# Side chains at a nanobody interface with a DUF1905 protein

The target is a DUF1905 domain-containing protein from Actinomycetota, possibly a single domain of it: MQIEFAAPLWQWQVRTDSWWFVTVPPEHSDELADLPLPPRGFGSIRVRVTVGTTTWTTSVFPSDSNGGYVLPMKKKVREAEKLVPEKPVQVTLETIDV

The starting binder is a nanobody (VHH): QVQLQESGGGLVQPGGSLRLSCAASGFTFSKFRMYWVRQAPEKGLEWVSTISRKSKYIYYKDSVKGRFTVSRDNAKNTLYLQMNSLKPEDAAQYYCARGASIPRFKFYRGQGTQVTVSS

The two are predicted to dock like this:
């Protein structure tokens, strides 16, 4: 399954740790959540992600606040693609091993 | 705050049936996969069943398959476990559970309900 979307980069910070995410839009999050996931997993989904010229593999995870999926945005990717919170990030996701 | 409350346990004879319920609050129930797990004395937690958000995918531990049926009512924020043909080895404290999510990475379960199978 492959999806494309644009979403803002946002930060979650606890104490000295910070994490950066984009939120998968609701319609795509619902499609991801309905995949046949492993019986005992956290409900995370392995994905191949493309942003600009960078492609990497990671997982998307259910969110505590709204039950949608969020994509961790690694520092290496944010720096390579010069991502900033003011600009929506153009994302292509492809599910792996689902 | 995430809350899960199990009910419906009790004492039954071998071959009997029970229906467990789990009332959920403090999160958007319809957005999460749900689980049943159980714990017998001097044993660790044992996975029993998983149900997807919309009940499209349902999984069972092999030893309960065909005897147990998990279901959910998203309008009532309630998870169910119908247990038929109960055996002595099914006796345990039964818990419903919600899987971990970002950012807290916390697995949630209730206090459980006791199922006892004896003649």
């Amino acid at each position: 399954m492959q999806i494309e979307f644009a979403a803002p980069l946002w930060q979650w910070q606890v104490r000295t740790d910070s994490w950066w995410f984009v939120t998968v839009p609701p319609e795509h999050s619902d499609e991801l959540a309905d995949l046949p996931l492993p019986p005992r997993g956290f409900g995370s989904i392995r994905v191949r992600v493309t942003v600009g010229t960078t492609t990497w593999t990671t997982s998307v995870f259910p969110s505590d606040s709204n039950g949608g999926y969020v994509l961790p945005m690694k520092k290496k990717v944010r720096e390579a693609e010069k991502l900033v919170p003011e600009k929506p990030v153009q994302v292509t996701l492809e599910t792996i091993d689902v | 705050q995430v809350q899960l409350q199990e009910s419906g346990g009790g004492l039954v004879q071998p071959g009997g049936s029970l229906r467990l319920s789990c009332a959920a609050s403090g999160f958007t129930f319809s957005k999460f996969r749900m689980y049943w797990v159980r714990q017998a004395p001097e044993k660790g937690l044992e996975w029993v069943s998983t149900i997807s958000r919309k009940s499209k995918y349902i999984y069972y531990k092999d030893s309960v398959k065909g005897r147990f049926t998990v279901s959910r009512d998203n309008a009532k924020n309630t998870l169910y476990l119908q247990m038929n043909s109960l055996k002595p080895e099914d006796a345990a404290q039964y818990y419903c559970a919600r899987g971990a999510s970002i950012p807290r990475f916390k697995f949630y379960r209730g206090q459980g309900t006791q199922v006892t199978v004896s003649s």

The site on the target includes a helix carrying the acidic D30 and D34, a proline-rich loop from L35 to G43, an aromatic patch on the strands (W12, W19, F21 and F61), and a loop around D64. Numbering is sequential along each chain and follows no antibody scheme.

All structures and binding outcomes here are computed predictions, not measurements. Each round edits the working design, the best variant so far, and is compared with it.

## The target's proline-rich loop

Q: In round 1, what does Y57->A in CDR2 do?

A: Predicted affinity decreases, and Y57 stays. The tyrosine ring lies against target L35 and P36, whereas the alanine variant has no reliably modelled binding position. A methyl group is probably too small to cover this nonpolar stretch.

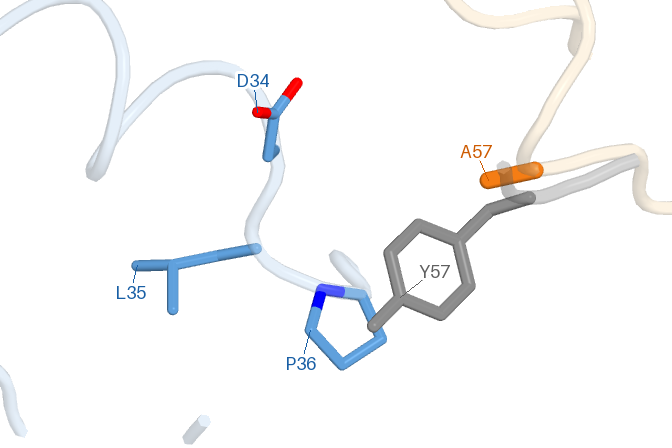
Y57->A beside target D34, L35 and P36, with the old side chain gray, the new one orange and target residues blue. Throughout, dashed lines are the polar contacts of just the one model drawn; some don't hold up in repeat predictions, and the text doesn't count them.

Q: Round 2 pairs R33->W in CDR1 with G99->A in CDR3. How does the design fare?

A: Predicted affinity increases greatly, and both edits enter the working design. Binder R33 touches target L37 and hydrogen-bonds to the P38 backbone. Tryptophan keeps L37, adds P36 and bonds to the backbone of target A33 instead. Binder G99 has no steady partner, but alanine reaches target F42 and P62.

Nearby, binder Y35 gains contact with target F42 and shifts its hydrogen bond from the backbone of G41 to that of G43. Binder I102 loses its backbone bond to target P62 and its contact with V70. Better nonpolar packing plausibly outweighs these losses, though neither edit can be credited alone.

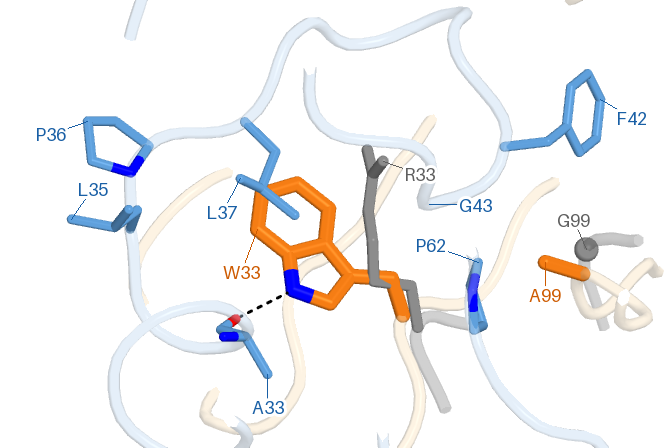
R33->W and G99->A with target A33, P36, L37, F42 and P62.

## The loop around target D64

Q: What follows from S101->G in CDR3 in round 3?

A: The edit is predicted to be neutral and is not kept. Serine rests on target S63 and hydrogen-bonds to D64, while glycine only grazes F61, P62 and D64. The serine's bond seems to add little, perhaps because water can serve both partners about as well.

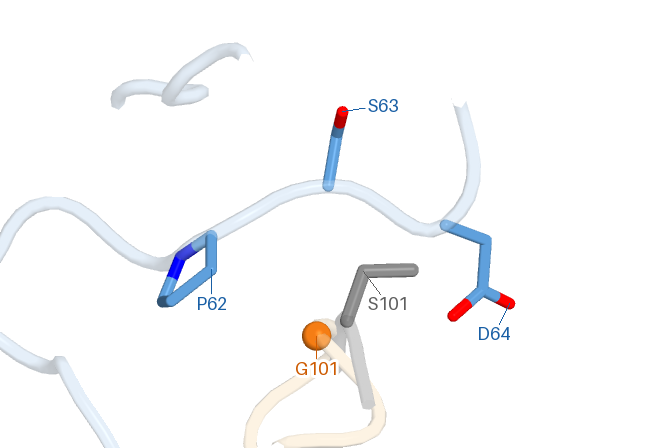
S101->G beside target P62, S63 and D64.

Q: Round 4 makes F32->E in CDR1. What is the effect?

A: Predicted affinity decreases sharply, so F32 remains. Its ring sits against target G67, and with glutamate the complex cannot be modelled with confidence. Losing a flat nonpolar surface and bringing negative charge toward the loop bearing target D64 could both contribute.

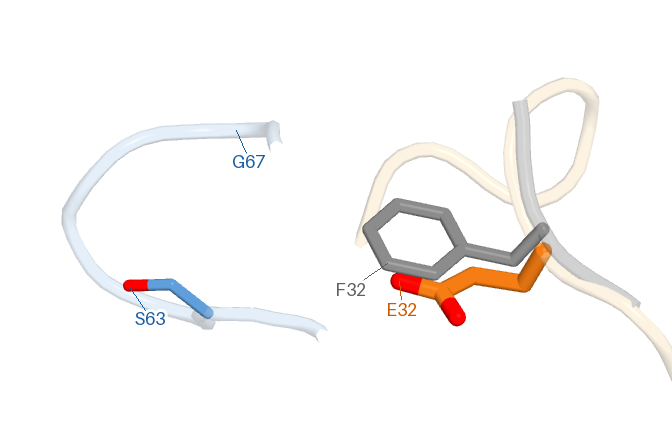
F32->E near target S63 and G67.

Q: How does R98->D in CDR3 perform in round 5?

A: It is predicted to be strongly deleterious and is dropped. Arginine forms a salt bridge with target D64, while aspartate finds no lasting partner. The charge reversal likely removes an important attraction, and a new contact between binder F27 and target S65 does not make up for it.

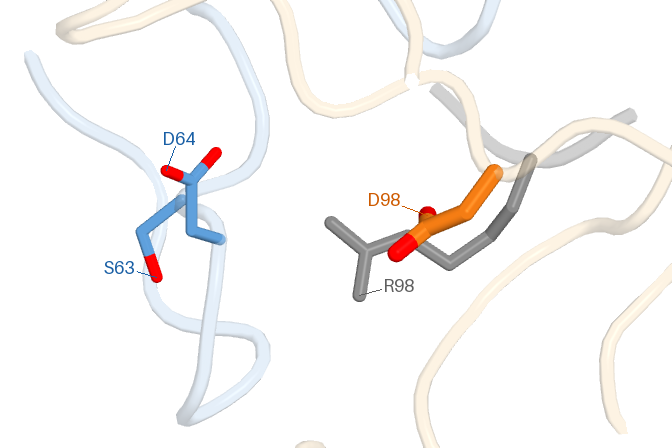
R98->D with target S63 and D64.

## CDR1 and CDR2

Q: Round 6 combines W33->M in CDR1 with R53->H in CDR2. What happens?

A: A large decrease in predicted affinity leaves the working design unchanged. Binder W33 lies against target P36 and L37 and bonds to the A33 backbone. Binder R53 touches target A33 and forms salt bridges with D30 and D34. The variant's placement is uncertain. Methionine lacks the indole ring and its hydrogen-bond donor, and histidine is shorter than arginine and mostly uncharged, so either edit could be responsible.

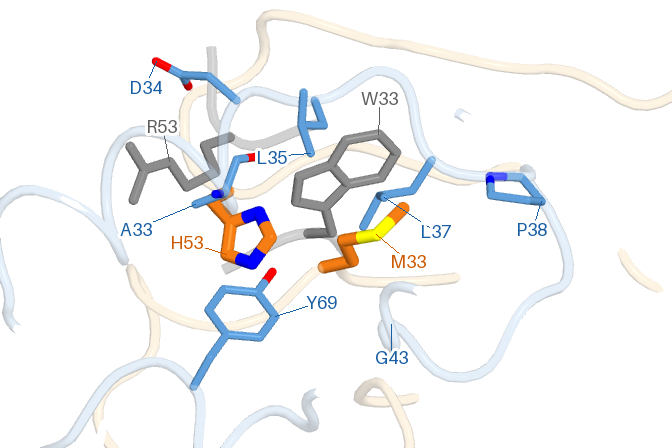
W33->M and R53->H with target A33, D34, L35, L37 and P38.

Q: What comes of Y59->L in CDR2 in round 7?

A: Predicted affinity decreases steeply, and Y59 is retained. The tyrosine rests against target P39, while the leucine variant yields no dependable arrangement. Aromatic faces pack well against proline rings, a fit that branched leucine may be unable to copy.

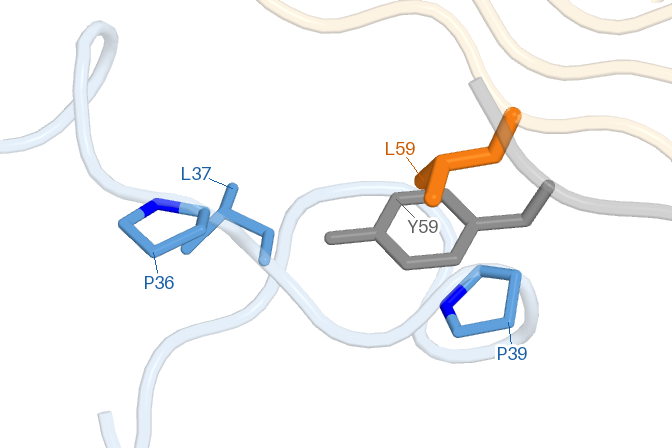
Y59->L beside target P36, L37 and P39.

Q: Round 8 makes F32->W in CDR1. How does it compare?

A: The edit is predicted to be beneficial and joins the working design. Where phenylalanine touches target G67, tryptophan lies along P62, S63 and D64. Taken with the glutamate result, this suggests that the position suits an aromatic ring, with the larger one covering more of the target.

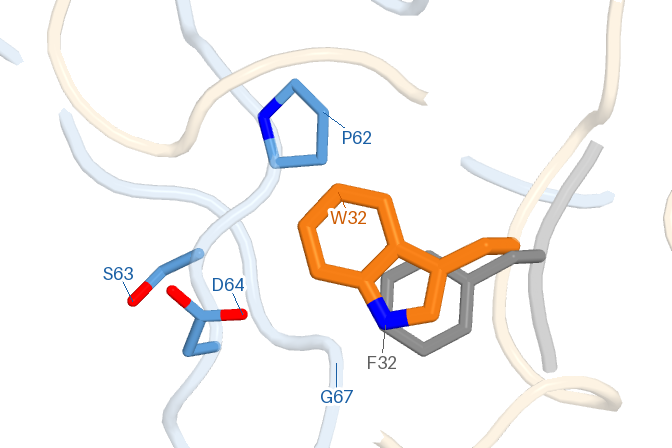
F32->W with target P62, S63, D64 and G67.

Q: In round 9, what does Y57->F in CDR2 do?

A: Predicted affinity is about the same, so tyrosine stays. Both rings contact target L35 and P36. Given the alanine result, the ring appears to matter and the hydroxyl to be dispensable.

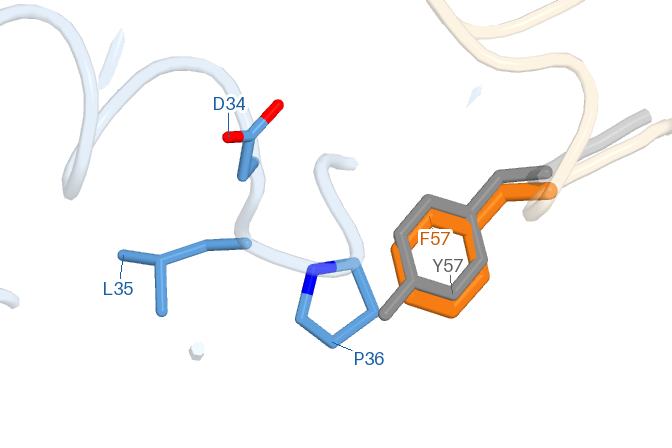
Y57->F near target D34, L35 and P36.

## The aromatic patch and the acidic helix

Q: Round 10 makes I102->P in CDR3. What is the outcome?

A: Predicted affinity increases, and proline is carried forward. In the working design at this point, I102 leans on target W12. Proline instead meets target F21, F61 and V70, which isoleucine touches in the starting design, and binder F105 gains contact with target W19. Proline restricts the backbone and may hold CDR3 in a shape that fits this patch.

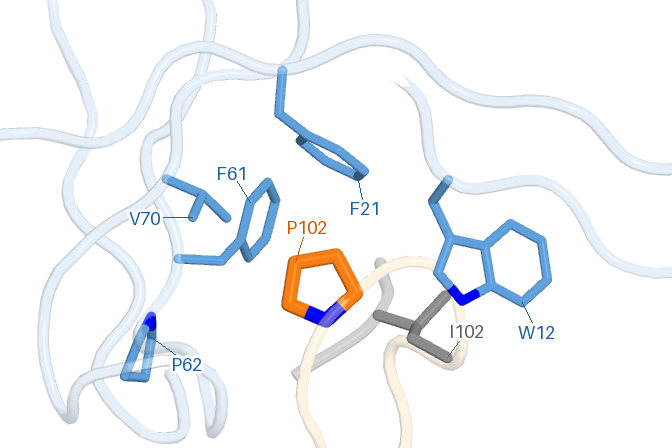
I102->P among target W12, F21, F61, P62 and V70.

Q: How does R53->F in CDR2 fare in round 11?

A: It is predicted to be highly deleterious, and R53 remains. Arginine pairs with target D30 and D34, hydrogen-bonds to the D30 backbone and touches A33. No trustworthy complex emerges with phenylalanine, which offers neither charge nor a side-chain hydrogen bond. This single edit suggests that the acidic helix needs a positive partner here.

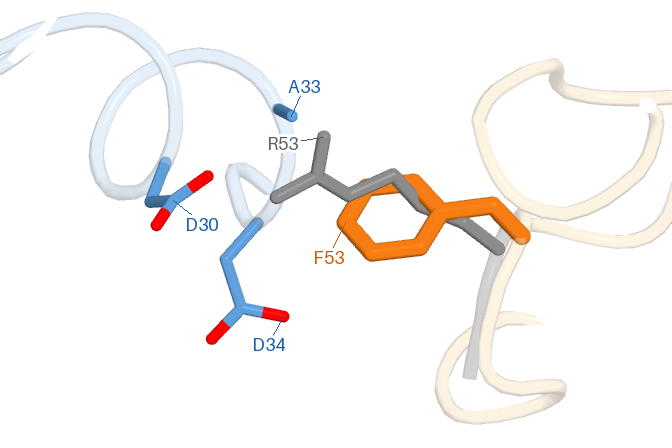
R53->F beside target D30, A33 and D34.

Q: What does P102->L in CDR3 bring in round 12?

A: Predicted affinity decreases, so proline stays. Leucine keeps target F21 but trades F61 and V70 for W12. Its neighbours shift too: binder P103 moves from target W12 to F61, and binder F105 loses target W19 and F61. Binder R104 gains contact with target W12 and a salt bridge to D17, which evidently do not compensate. As with isoleucine, a larger and more flexible residue seems to seat the loop less well than proline.

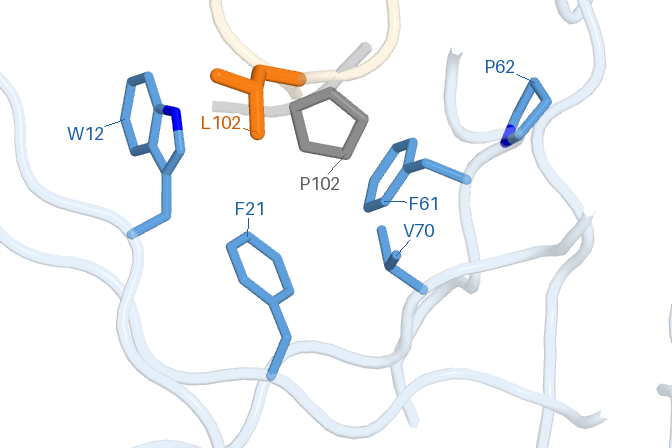
P102->L among target W12, F21, F61, P62 and V70.

## Positions across the three CDRs

Q: Round 13 applies Y57->F with binder P102 now in place. What results?

A: The edit is again predicted to be neutral and is not adopted. Phenylalanine covers target L35 and P36 as tyrosine does, so the change in CDR3 appears to leave this CDR2 preference intact.

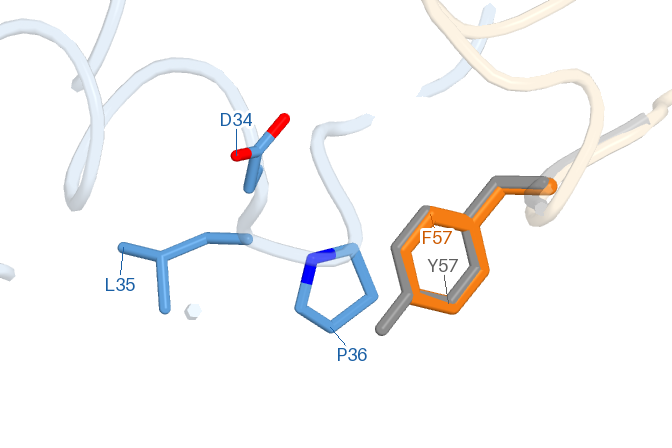
Y57->F with target D34, L35 and P36.

Q: In round 14, what is the effect of Y35->V in CDR1?

A: Predicted affinity decreases greatly, and Y35 is kept. Tyrosine presses against target F42 and hydrogen-bonds to the backbone of F42 and G43. The valine variant cannot be placed reliably. Short and without a hydroxyl, valine probably supplies neither the packing nor the bonds.

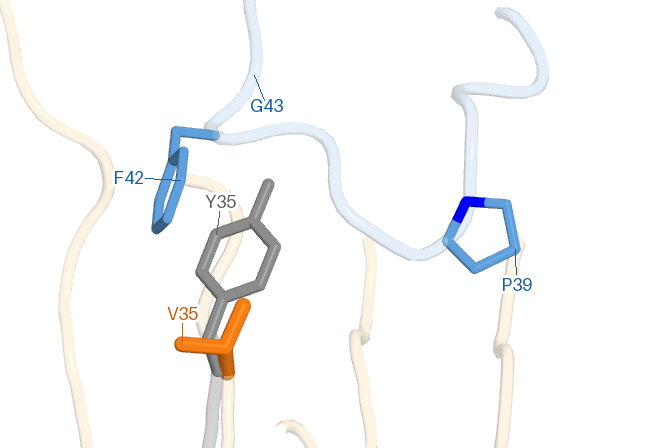
Y35->V near target P39, F42 and G43.

Q: Round 15 joins K31->I in CDR1 with R98->K in CDR3. How does the pair perform?

A: Together they are predicted to be strongly deleterious, and neither is kept. Binder K31 only brushes target N66 and G67, while binder R98 makes the salt bridge to target D64. The variant's structure is too uncertain for its contacts to explain the result. Lysine preserves the charge at 98 but may lack arginine's reach and geometry, or isoleucine may be poorly tolerated at 31.

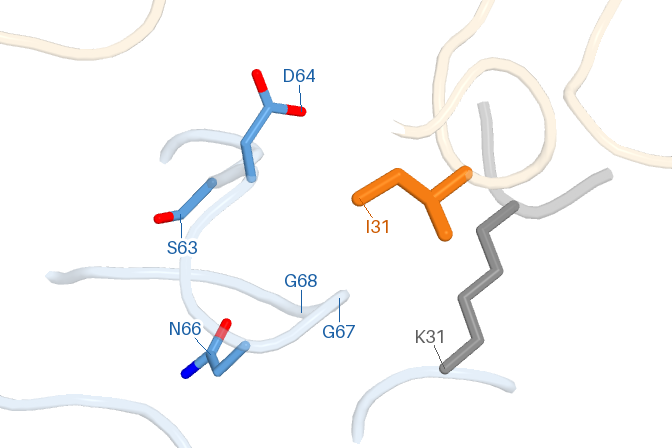
K31->I beside target S63, D64, N66, G67 and G68.

Q: What happens in round 16, with R53->N in CDR2 and P103->E in CDR3?

A: Predicted affinity decreases sharply, and both edits are set aside. Binder R53 engages target D30, A33 and D34, and binder P103 nestles against target W12 and W19. The variant has no well-defined binding position. Asparagine cannot form salt bridges, and glutamate puts a charge beside aromatic rings while loosening the backbone. Either could be costly, and their effects are not separated.

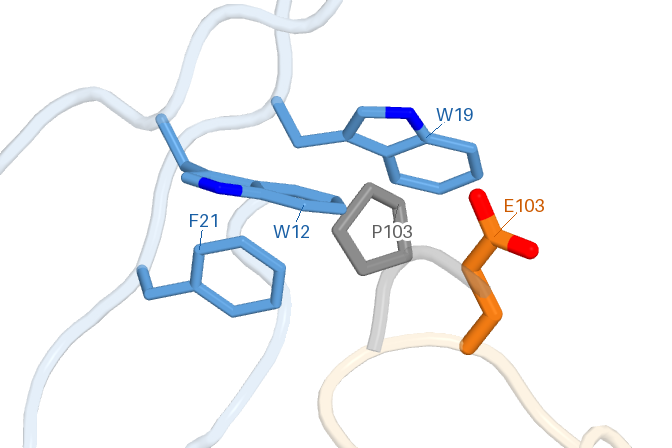
P103->E with target W12, W19 and F21.

## The whole interface

The best design overall is: QVQLQESGGGLVQPGGSLRLSCAASGFTFSKWWMYWVRQAPEKGLEWVSTISRKSKYIYYKDSVKGRFTVSRDNAKNTLYLQMNSLKPEDAAQYYCARAASPPRFKFYRGQGTQVTVSS

It carries F32->W, R33->W, G99->A and I102->P. Its interface is modelled with confidence, and its predicted affinity is far higher than that of the start.

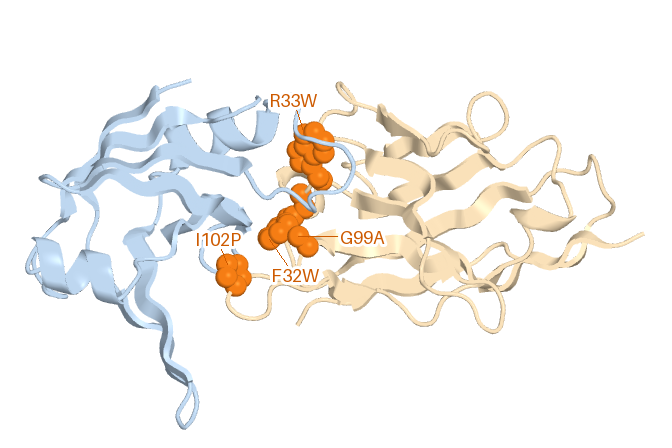
The final complex, with the target pale blue, the binder pale orange and the side chains that differ from the start as orange spheres.

## What this target wants from a binder

Along the target's proline-rich loop, the predictions favor aromatic binder residues: tyrosine at 35 and 59, and either tyrosine or phenylalanine at 57. Binder W33 and A99 are favored as a pair. Against target P62 to D64, they favor tryptophan at binder position 32.

They also favor arginine at binder 53, facing target D30 and D34, and at binder 98, facing target D64. On the aromatic patch, proline is preferred at binder 102 over isoleucine or leucine, with binder P103 and F105 packing alongside. Binder position 101 accepts serine or glycine.

The predictions argue against replacing the binder's rings at 35, 57 or 59 with smaller aliphatic side chains, placing acids at 32 or 98, and giving up the positive charge at 53.